A protein surface that is rich in charge and built largely from loops poses an awkward chemical problem. Water already solvates its polar groups well, so a binder must replace the hydrogen bonds it displaces while finding enough nonpolar surface to bury. Here that surface belongs to an S24 family peptidase from Pseudomonas, and the binder is an antibody Fv.

Target sequence: MDFQVLLLNMLPPLSLDEMVGLREPSRWLVRAEGDSLKNIGIFDRDVMVVCKALEPIDGDVVVVCIGPDFVAKQYCERLGRSPLLLAHNPDFPNIEVGDWEEIELWGVVLYNLHKVSR

Starting Fv: VH: QVQLVQSGAEVKKPGASVKVSCKASGYTFTNGEYNWVRQATGQGLEWMGGMNLVLGTTGYAQKFQGRVTMTTNTAISTAYMELSSLRSEDTAVYYCVRFDIRIAGGPFEETTVPWGQGTLVTVSS VL: QSVLTQPPSASGTPGQRVTISCSGSSSNFGKGVVSWYQQLPGTAPKLLIYSNNKRPSGVPDRFSGSKSGTSASLAIGGLQSEDEADYYCAADDPSRPLGLVFGGGTRLTVL

This is the structural model for those sequences.
Amino acid sequence: MDFQVLLLNMLPPLSLDEMVGLREPSRWLVRAEGDSLKNIGIFDRDVMVVCKALEPIDGDVVVVCIGPDFVAKQYCERLGRSPLLLAHNPDFPNIEVGDWEEIELWGVVLYNLHKVSR
Amino acid sequence: QVQLVQSGAEVKKPGASVKVSCKASGYTFTNGEYNWVRQATGQGLEWMGGMNLVLGTTGYAQKFQGRVTMTTNTAISTAYMELSSLRSEDTAVYYCVRFDIRIAGGPFEETTVPWGQGTLVTVSS
Amino acid sequence: QSVLTQPPSASGTPGQRVTISCSGSSSNFGKGVVSWYQQLPGTAPKLLIYSNNKRPSGVPDRFSGSKSGTSASLAIGGLQSEDEADYYCAADDPSRPLGLVFGGGTRLTVL
């Protein structure tokens, strides 16, 4: 099936803030820097909507703190072991959750706003 | 059905080596982590090491560092554990254990953590 | 290096609820998960609980797990004679790549 487009402005009024839940106190806007997740469609300068109130589940993109740095990874479950954090970019390391003393799970990325042109 | 089938029991003399195999059937072999756990008679479970084929990482317990080598042969879906410089206290049942790893957001291939049937290694003079 | 401490034995009568404790450290129990294994006499271990409190398919709901701070617990409700087995907790050992550590095991006797 080829790519198709649905025109959303033909529906009841839609607020972007309401659609992405920006009024909720757990929601934060975070700007992506660098290319570590380009292979899953998150590019340098993208704006992500992050929820700090969610526990990650398998497949989520998460923001983690490693020392002073905030980085985005994909949360990948291992059945019977602690999860992995995947970069989805061969230039950046994958991380095992079991080594967490200097790593903090900060939030779950729910949406990514990518400016395609201009 | 997914299975881990290990090689048969072995009797070794002190100072020899043993290599135990673990054939994994019904899995995508490379989407897993293959661990080895031993258990002496009447004793608890002791982790020896593992290979994570998604991370490309191998880890060994400190107690076995320098004596244990873990390898795989992907063409025949088989993991191996080799323990050298055997002593009588190495007499134990050796188990392989597979931890499934979800790749690219797909479902797990397995609903539990399978263990092989165990391989008795006896070290005696 | 890492040690998970379990009581060496536990007992109960049919129908009772029994709990088995597992004590670790902040390095084992921080952001990592705990799993529990049952070993019936003469058999390989079998997964009972993963990710602290989840049951794999085929494990009765009378088995439950929890983790809080540096402690984890396995609860067995409605105790049955076939529950007589050794029980092991397991957690990550961050001192080694891919590190895994088992508790010393608890032998459960059903009276």
């Amino acid at each position: 099936m080829d790519f198709q487009v649905l025109l959303l402005n033909m529906l009841p009024p839609l607020s972007l803030d309401e659609m992405v839940g920006l009024r909720e106190p757990s929601r934060w806007l975070v700007r992506a820097e660098g290319d570590s997740l380009k292979n899953i469609g998150i590019f340098d300068r993208d704006v992500m909507v992050v929820c700090k109130a969610l526990e990650p589940i398998d497949g989520d993109v998460v923001v983690v703190c490693i020392g002073p740095d905030f980085v985005a990874k994909q949360y990948c479950e291992r059945l019977g072991r602690s999860p992995l954090l995947l970069a989805h970019n061969p230039d950046f390391p994958n991380i095992e959750v079991g080594d967490w003393e200097e790593i903090e799970l900060w939030g779950v990325v729910l949406y990514n706003l990518h400016k395609v042109s201009r | 059905q997914v299975q881990l089938v290990q090689s048969g029991a072995e009797v070794k003399k002190p100072g020899a080596s043993v290599k135990v195999s673990c054939k994994a059937s019904g899995y995508t072999f490379t989407n897993g982590e293959y661990n080895w756990v031993r258990q002496a008679t009447g004793q608890g479970l002791e982790w020896m090491g593992g290979m994570n084929l998604v991370l490309g990482t191998t880890g060994y317990a400190q107690k076995f560092q320098g004596r244990v080598t873990m390898t795989t042969n992907t063409a025949i879906s088989t993991a191996y554990m080799e323990l050298s410089s055997l002593r009588s206290e190495d007499t134990a049942v050796y188990y392989c254990v597979r931890f499934d790893i979800r790749i690219a957001g797909g479902p797990f291939e397995e609903t539990t953590v399978p263990w092989g049937q165990g391989t008795l290694v006896t070290v005696s003079s | 290096q890492s040690v998970l401490t379990q009581p060496p034995s536990a007992s109960g009568t049919p129908g009772q609820r029994v709990t088995i404790s597992c004590s670790g450290s902040s390095s084992n129990f921080g952001k990592g998960v705990v799993s529990w294994y049952q070993q019936l006499p003469g058999t390989a271990p079998k997964l009972l609980i993963y990710s602290n409190n989840k049951r794999p398919s085929g494990v009765p709901d009378r088995f439950s797990g929890s983790k809080s701070g540096t402690s984890a617990s396995l609860a067995i409700g409605g105790l049955q004679s076939e529950d007589e087995a050794d029980y092991y907790c397991a957690a990550d050992d961050p001192s080694r790549p891919l590190g895994l550590v088992f508790g010393g095991g608890t032998r459960l006797t059903v009276l």

Nothing here is measured: the structures are predictions, and every statement about binding is inferred from them. Numbering runs sequentially along each chain and follows no antibody scheme. Binder residues carry the prefix VH or VL, and residues without a prefix belong to the target. Each mutant is compared with the parent, the best design up to that point.

At the outset, the Fv surrounds the target loop running from E77 to S82. VH E33 and VL D92 form salt bridges with its arginines, CDR-H3 hydrogen-bonds to its backbone, and CDR-L1 reaches across to W100.

## Mutant 1: VH N35D and VL K31V

This pair is predicted to leave binding about the same, so the parent stays. In CDR-H1, VH N35 only grazes R81, whereas aspartate forms a salt bridge with it. In CDR-L1, valine rests against W100 as the lysine did. R81 already has acidic partners, and another may barely repay the cost of stripping water from a carboxylate.

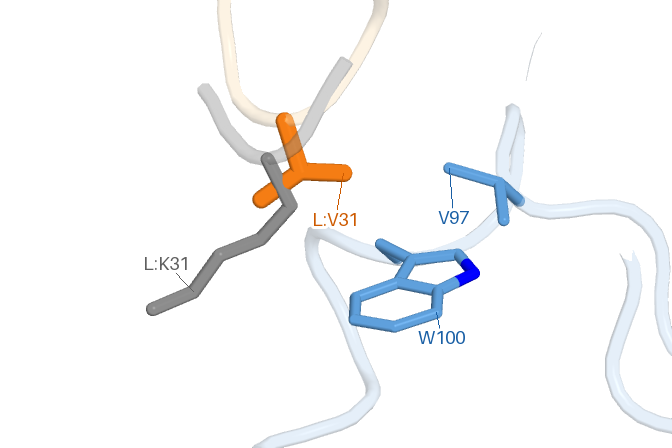
VL K31V is shown near V97 and W100, with the old side chain gray, the new one orange and target residues blue. Dashes in these pictures mark polar contacts in a single prediction; the text counts only contacts that most of the models share.

## Mutant 2: VH N52W and VH F99L

Together these mutations are predicted to impair binding, and neither is kept. In the parent, VH N52 of CDR-H2 lightly touches R78 and L84, while VH F99 of CDR-H3 lies against G80 and R81. The mutant cannot be placed reliably on the target, leaving no new contacts to interpret. Crowding by the tryptophan is plausible, but the leucine could also contribute.

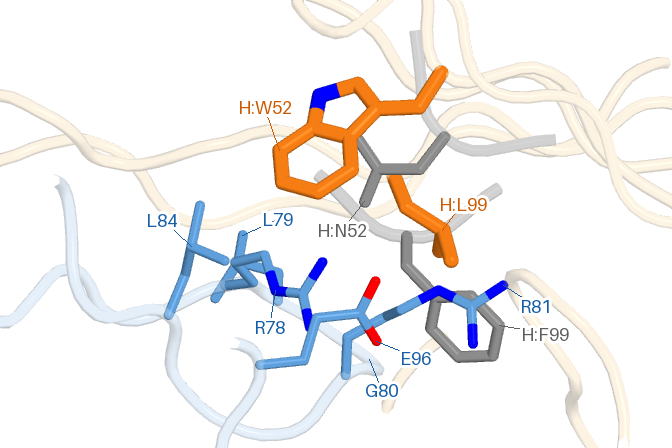
VH F99L and VH N52W are shown with target residues R78 to R81, L84 and E96.

## Mutant 3: VH F99V and VL K31Y

No appreciable change in binding is predicted, and the parent is retained. Valine at VH 99 trades the phenylalanine's contact with G80 for one with R78, while still touching R81. Tyrosine at VL 31 keeps W100 and also reaches E101. Unless the effects cancel, VH 99 does not require a ring, and VL 31 accepts quite different shapes.

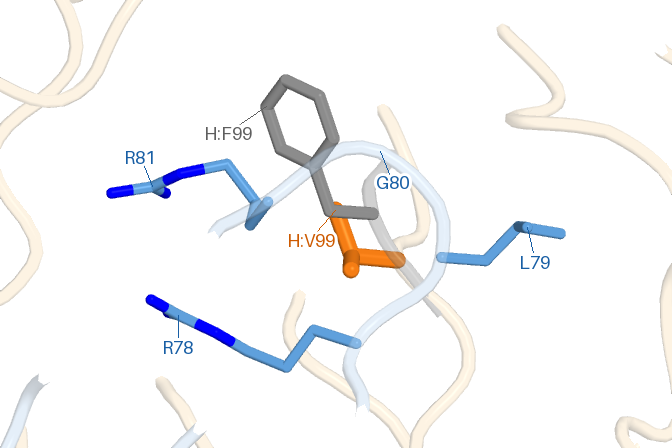
VH F99V is shown beside R78, L79, G80 and R81.

## Mutant 4: VH I101W and VL L100D

This mutant is predicted to bind worse and is set aside. The parent's VH I101 leans on R78, and VL L100 in CDR-L3 leans on R81. Arginine has a hydrocarbon stem as well as a charged tip, so nonpolar neighbours can suit it. No dependable complex emerges for the mutant, leaving open whether the added bulk, the added charge or both are responsible.

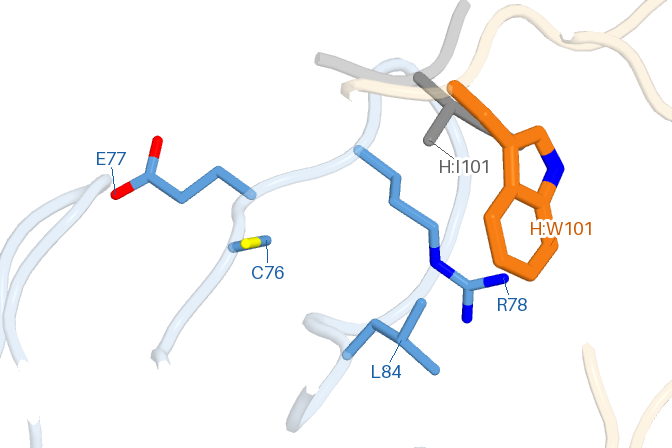
VH I101W is shown with C76, E77, R78 and L84.

## Mutant 5: VH G106N and VL G32A

Predicted binding holds roughly steady when these glycines are replaced, and the parent stands. VH 106 in CDR-H3 skims D58 before and after. VL 32 in CDR-L1 loses its faint contact with S82 and finds no lasting substitute. Replacing glycine can stiffen a loop, but no net benefit appears at these peripheral positions.

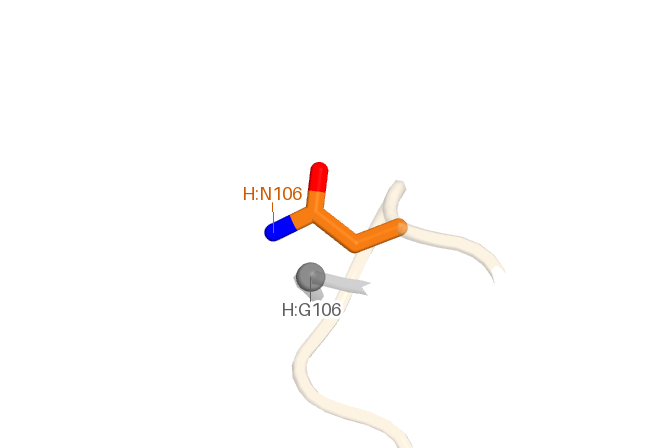
VH G106N is shown with no target residue near enough to be drawn.

## Mutant 6: VH F99H and VH D100E

These neighbouring CDR-H3 mutations are predicted to improve binding, and the mutant becomes the parent. Histidine preserves the phenylalanine's contacts with G80 and R81 and adds a hydrogen bond to the L79 backbone. Glutamate at VH 100 keeps the aspartate's main-chain bond with L79, and elsewhere VH V54 meets L86. A flat ring that also hydrogen-bonds seems well suited to exposed backbone, though its share of the gain is not isolated.

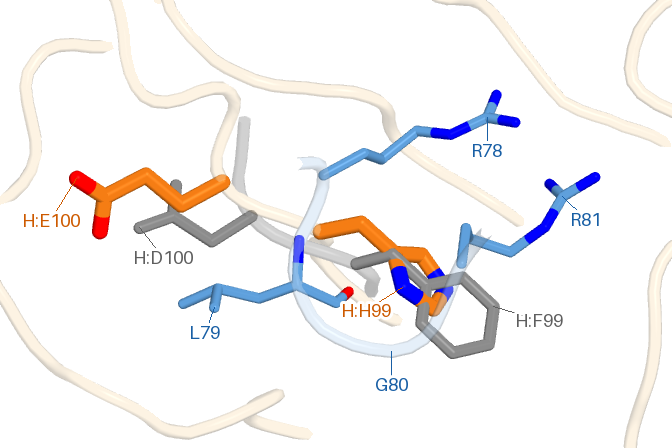
VH F99H and VH D100E are shown along the target loop from R78 to R81.

## Mutant 7: VL V33H and VL L98N

The prediction is for essentially unchanged binding, so neither mutation is adopted here. In CDR-L1, histidine keeps the backbone hydrogen bond to S82 but lies against S82 and P83, where valine lay against R81. VL 98 in CDR-L3 bonds to R81 through its backbone with either side chain. Elsewhere, VH F108 gains contact with R78 while VH H99 loses its bond to L79, so gains and losses may offset.

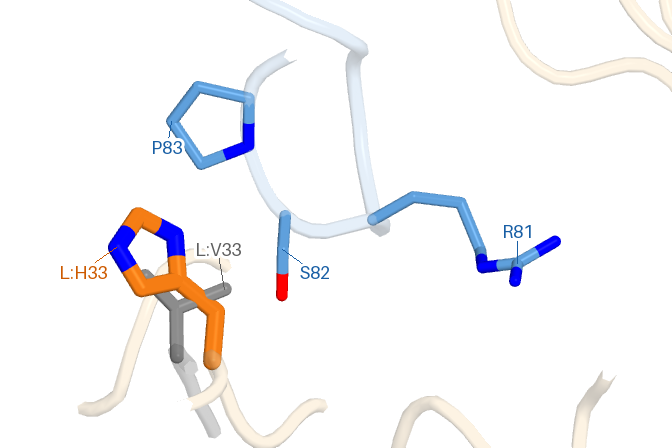
VL V33H is shown next to R81, S82 and P83.

## Mutant 8: VH F108I and VL V33H

This combination is predicted to bind better, and both mutations carry forward. VL H33 again shifts contact from R81 to S82 and P83 while preserving the backbone bond. VH 108 in CDR-H3 has no persistent target contact as either phenylalanine or isoleucine. Since the same histidine brought no net gain alongside VL L98N, the accompanying mutation appears to matter, but the contacts do not show how.

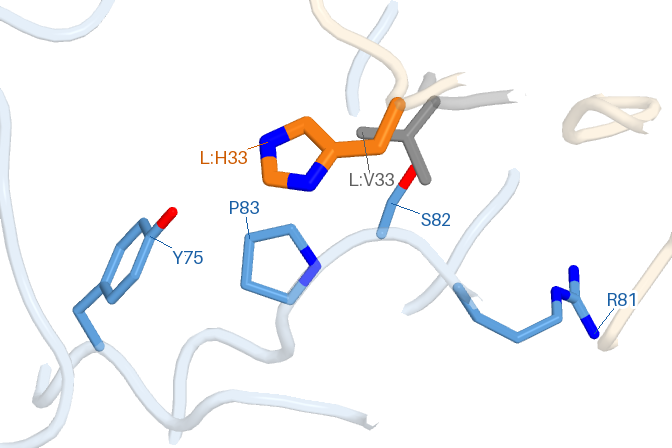
VL V33H is shown with Y75, R81, S82 and P83.

## Mutant 9: VH V54L and VH I103K

An improvement in binding is predicted, making this the new parent. The mutated residues do little directly: VH 54 in CDR-H2 loses its slight contact with L86, and the CDR-H3 lysine only brushes the acidic D58, where isoleucine had no regular partner.

Around them, VH N52 gains a hydrogen bond to E96, VH T57 settles against E96, and VH L55 moves from L84 to L86. VH I101 leaves R78, and VL K31 loses a bond to the backbone of the target's I103. The gain may come from this reseating of CDR-H2.

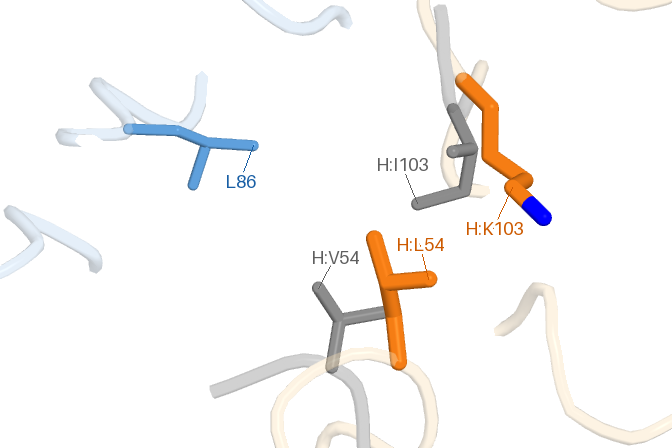
VH I103K and VH V54L are shown with the target's L86.

## Mutant 10: VH H99W and VL L100Q

Binding is predicted to be far worse, and the parent is kept. Tryptophan still touches R81 but loses the histidine's G80 contact and L79 hydrogen bond. Glutamine only skims G80 and R81, where leucine sat firmly against R81. VL D92 also loses its bond to W100. The indole may be too large, and both polar replacements for VL L100 have now appeared in mutants predicted to bind worse, although neither is tested alone.

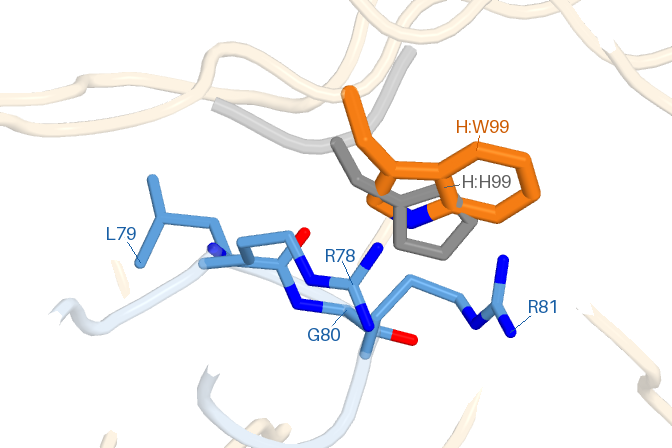
VH H99W is shown beside R78, L79, G80 and R81.

## Mutant 11: VH E33Y and VL S26Y

The two tyrosines are predicted to impair binding severely and are dropped. VH E33 forms salt bridges with R78 and R81, while tyrosine offers only a hydrogen bond and surface contact with R81. In CDR-L1, VL S26 holds E101 through main-chain and side-chain hydrogen bonds, but its replacement hardly reaches it. Neighbouring VL S27 loses its bonds to D99 and W100. Lost charge pairing and a displaced CDR-L1 could each explain the decline.

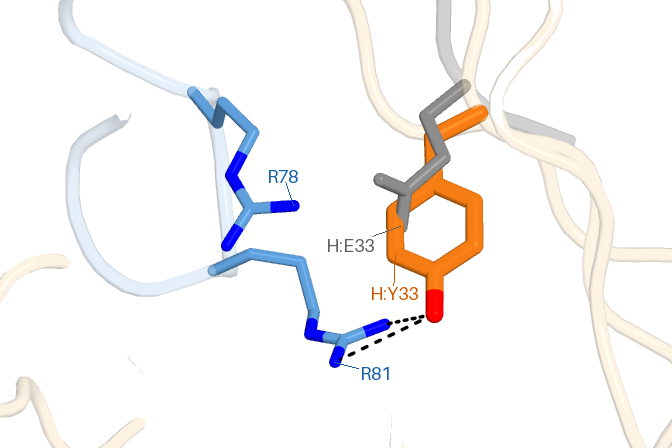
VH E33Y is shown facing R78 and R81.

## Mutant 12: VL F29V and VL D92A

Here the prediction is for much worse binding, so the parent remains. VL F29 makes only glancing contact with W100, though it may support CDR-L1 from within. VL D92 in CDR-L3 pairs with R81, hydrogen-bonds to S82 and W100, and touches V97. The mutant yields no trustworthy binding arrangement. Alanine cannot supply those polar bonds, which makes it the likelier cause without clearing the valine.

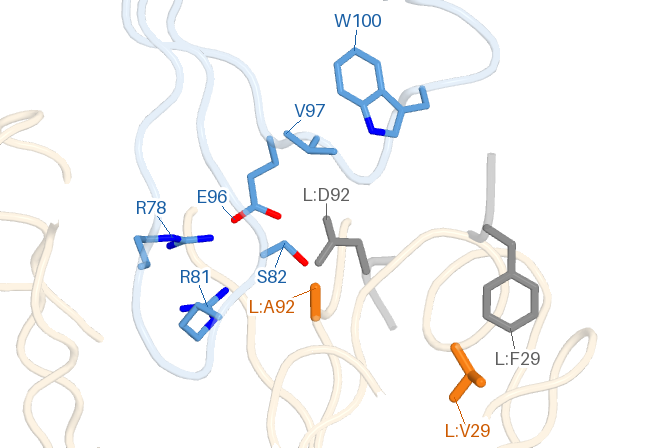
VL D92A and VL F29V are shown with target residues including R81, S82, V97 and W100.

## Mutant 13: VL G30T and VL G32A

These CDR-L1 mutations are predicted to make little difference to binding and are not carried forward. Threonine loses the glycine's faint contact with W100, while alanine still grazes W100 but no longer S82. VL S26 lets go of E101, and VH E33 comes near the similarly charged E96. That this is tolerated suggests the E101 contacts are dispensable, pointing toward other losses in mutant 11.

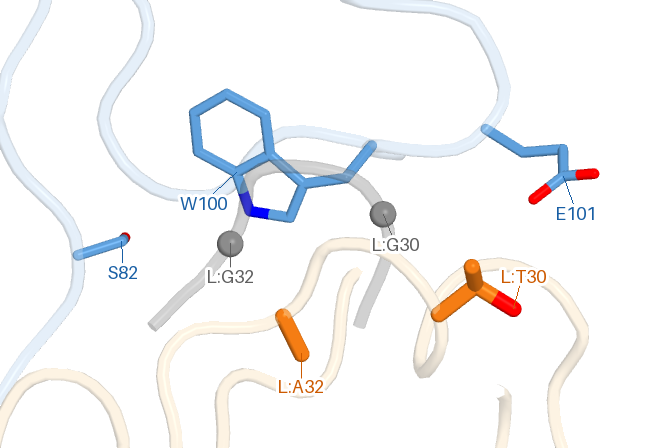
VL G32A and VL G30T are shown near S82, W100 and E101.

## Mutant 14: VH N52S and VL K31H

A large loss of binding is predicted, and the parent is unchanged. Serine, shorter than asparagine, fails to keep the hydrogen bond to E96. VH T57 also loses its bond to E96, and VH L55 slips from L86 and E96 back to L84. Histidine at VL 31 retains W100 and bonds to its backbone, but gives up the lysine's contact with E104. Disruption of CDR-H2 seems the likelier cause, since VL 31 tolerated substitutions earlier, albeit in a different parent.

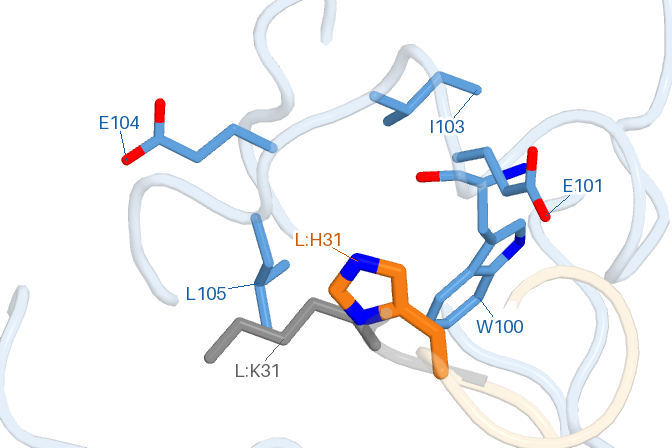
VL K31H is shown with W100, E101, I103, E104 and L105.

## Mutant 15: VH N35L and VL S26T

This mutant is predicted to bind about as well as the parent, which is retained. Leucine at VH 35 grazes R81 just as asparagine does. Threonine stays against E101 and keeps the main-chain bond but loses the serine's side-chain bond. VL D92 also loses its bond to W100, suggesting that neither missing bond is essential.

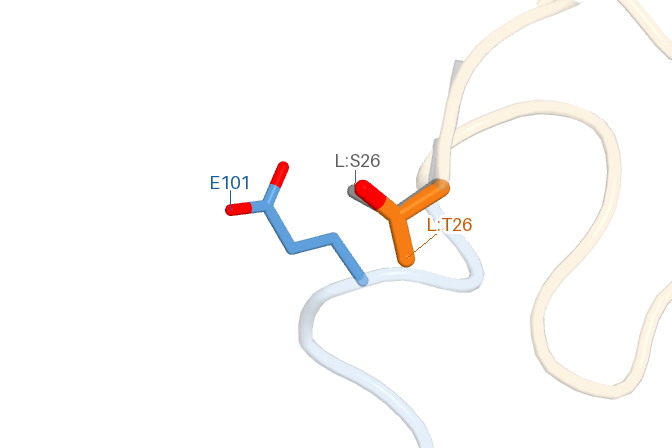
VL S26T is shown beside E101.

## What this target asks of a binder

The best design is mutant 9, which carries VH V54L, VH F99H, VH D100E, VH I103K, VH F108I and VL V33H. It is predicted to bind far better than the starting Fv, with moderate confidence in the modelled interface.

Final Fv: VH: QVQLVQSGAEVKKPGASVKVSCKASGYTFTNGEYNWVRQATGQGLEWMGGMNLLLGTTGYAQKFQGRVTMTTNTAISTAYMELSSLRSEDTAVYYCVRHEIRKAGGPIEETTVPWGQGTLVTVSS VL: QSVLTQPPSASGTPGQRVTISCSGSSSNFGKGHVSWYQQLPGTAPKLLIYSNNKRPSGVPDRFSGSKSGTSASLAIGGLQSEDEADYYCAADDPSRPLGLVFGGGTRLTVL

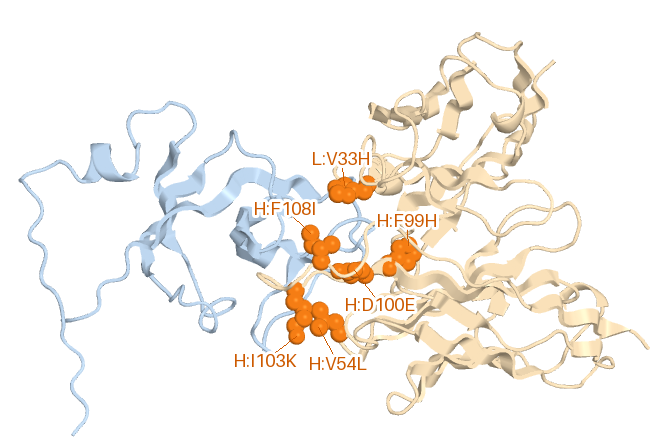
The whole final complex is shown with the target pale blue, the binder pale orange and side chains that differ from the start as orange spheres.

Because mutations come in pairs, preferences at single positions remain inferences. The predictions favor enclosing R81 with both charge and nonpolar surface: carboxylates at VH 33, which also pairs with R78, and at VL 92, together with leucine at VL 100. They favor a modestly sized residue at VH 99, with histidine able to bond to the L79 backbone, while the main chains of VH 100 and VH 102 pair with L79 and E77.

On the flanks, the favored arrangement has VH N52 and VH T57 hydrogen-bonding to E96, nonpolar VH L55 and VH I101 against L86 and L84, and VL H33 beside S82 and P83. VH 35 and the CDR-L1 glycines appear permissive.

The predictions argue against removing the carboxylates that face R81, making VL 100 polar, shortening VH N52, or placing tryptophan at VH 52, VH 99 or VH 101. They also show that an added salt bridge need not improve predicted binding, and that a mutation with little contact of its own may matter through how it positions its neighbours.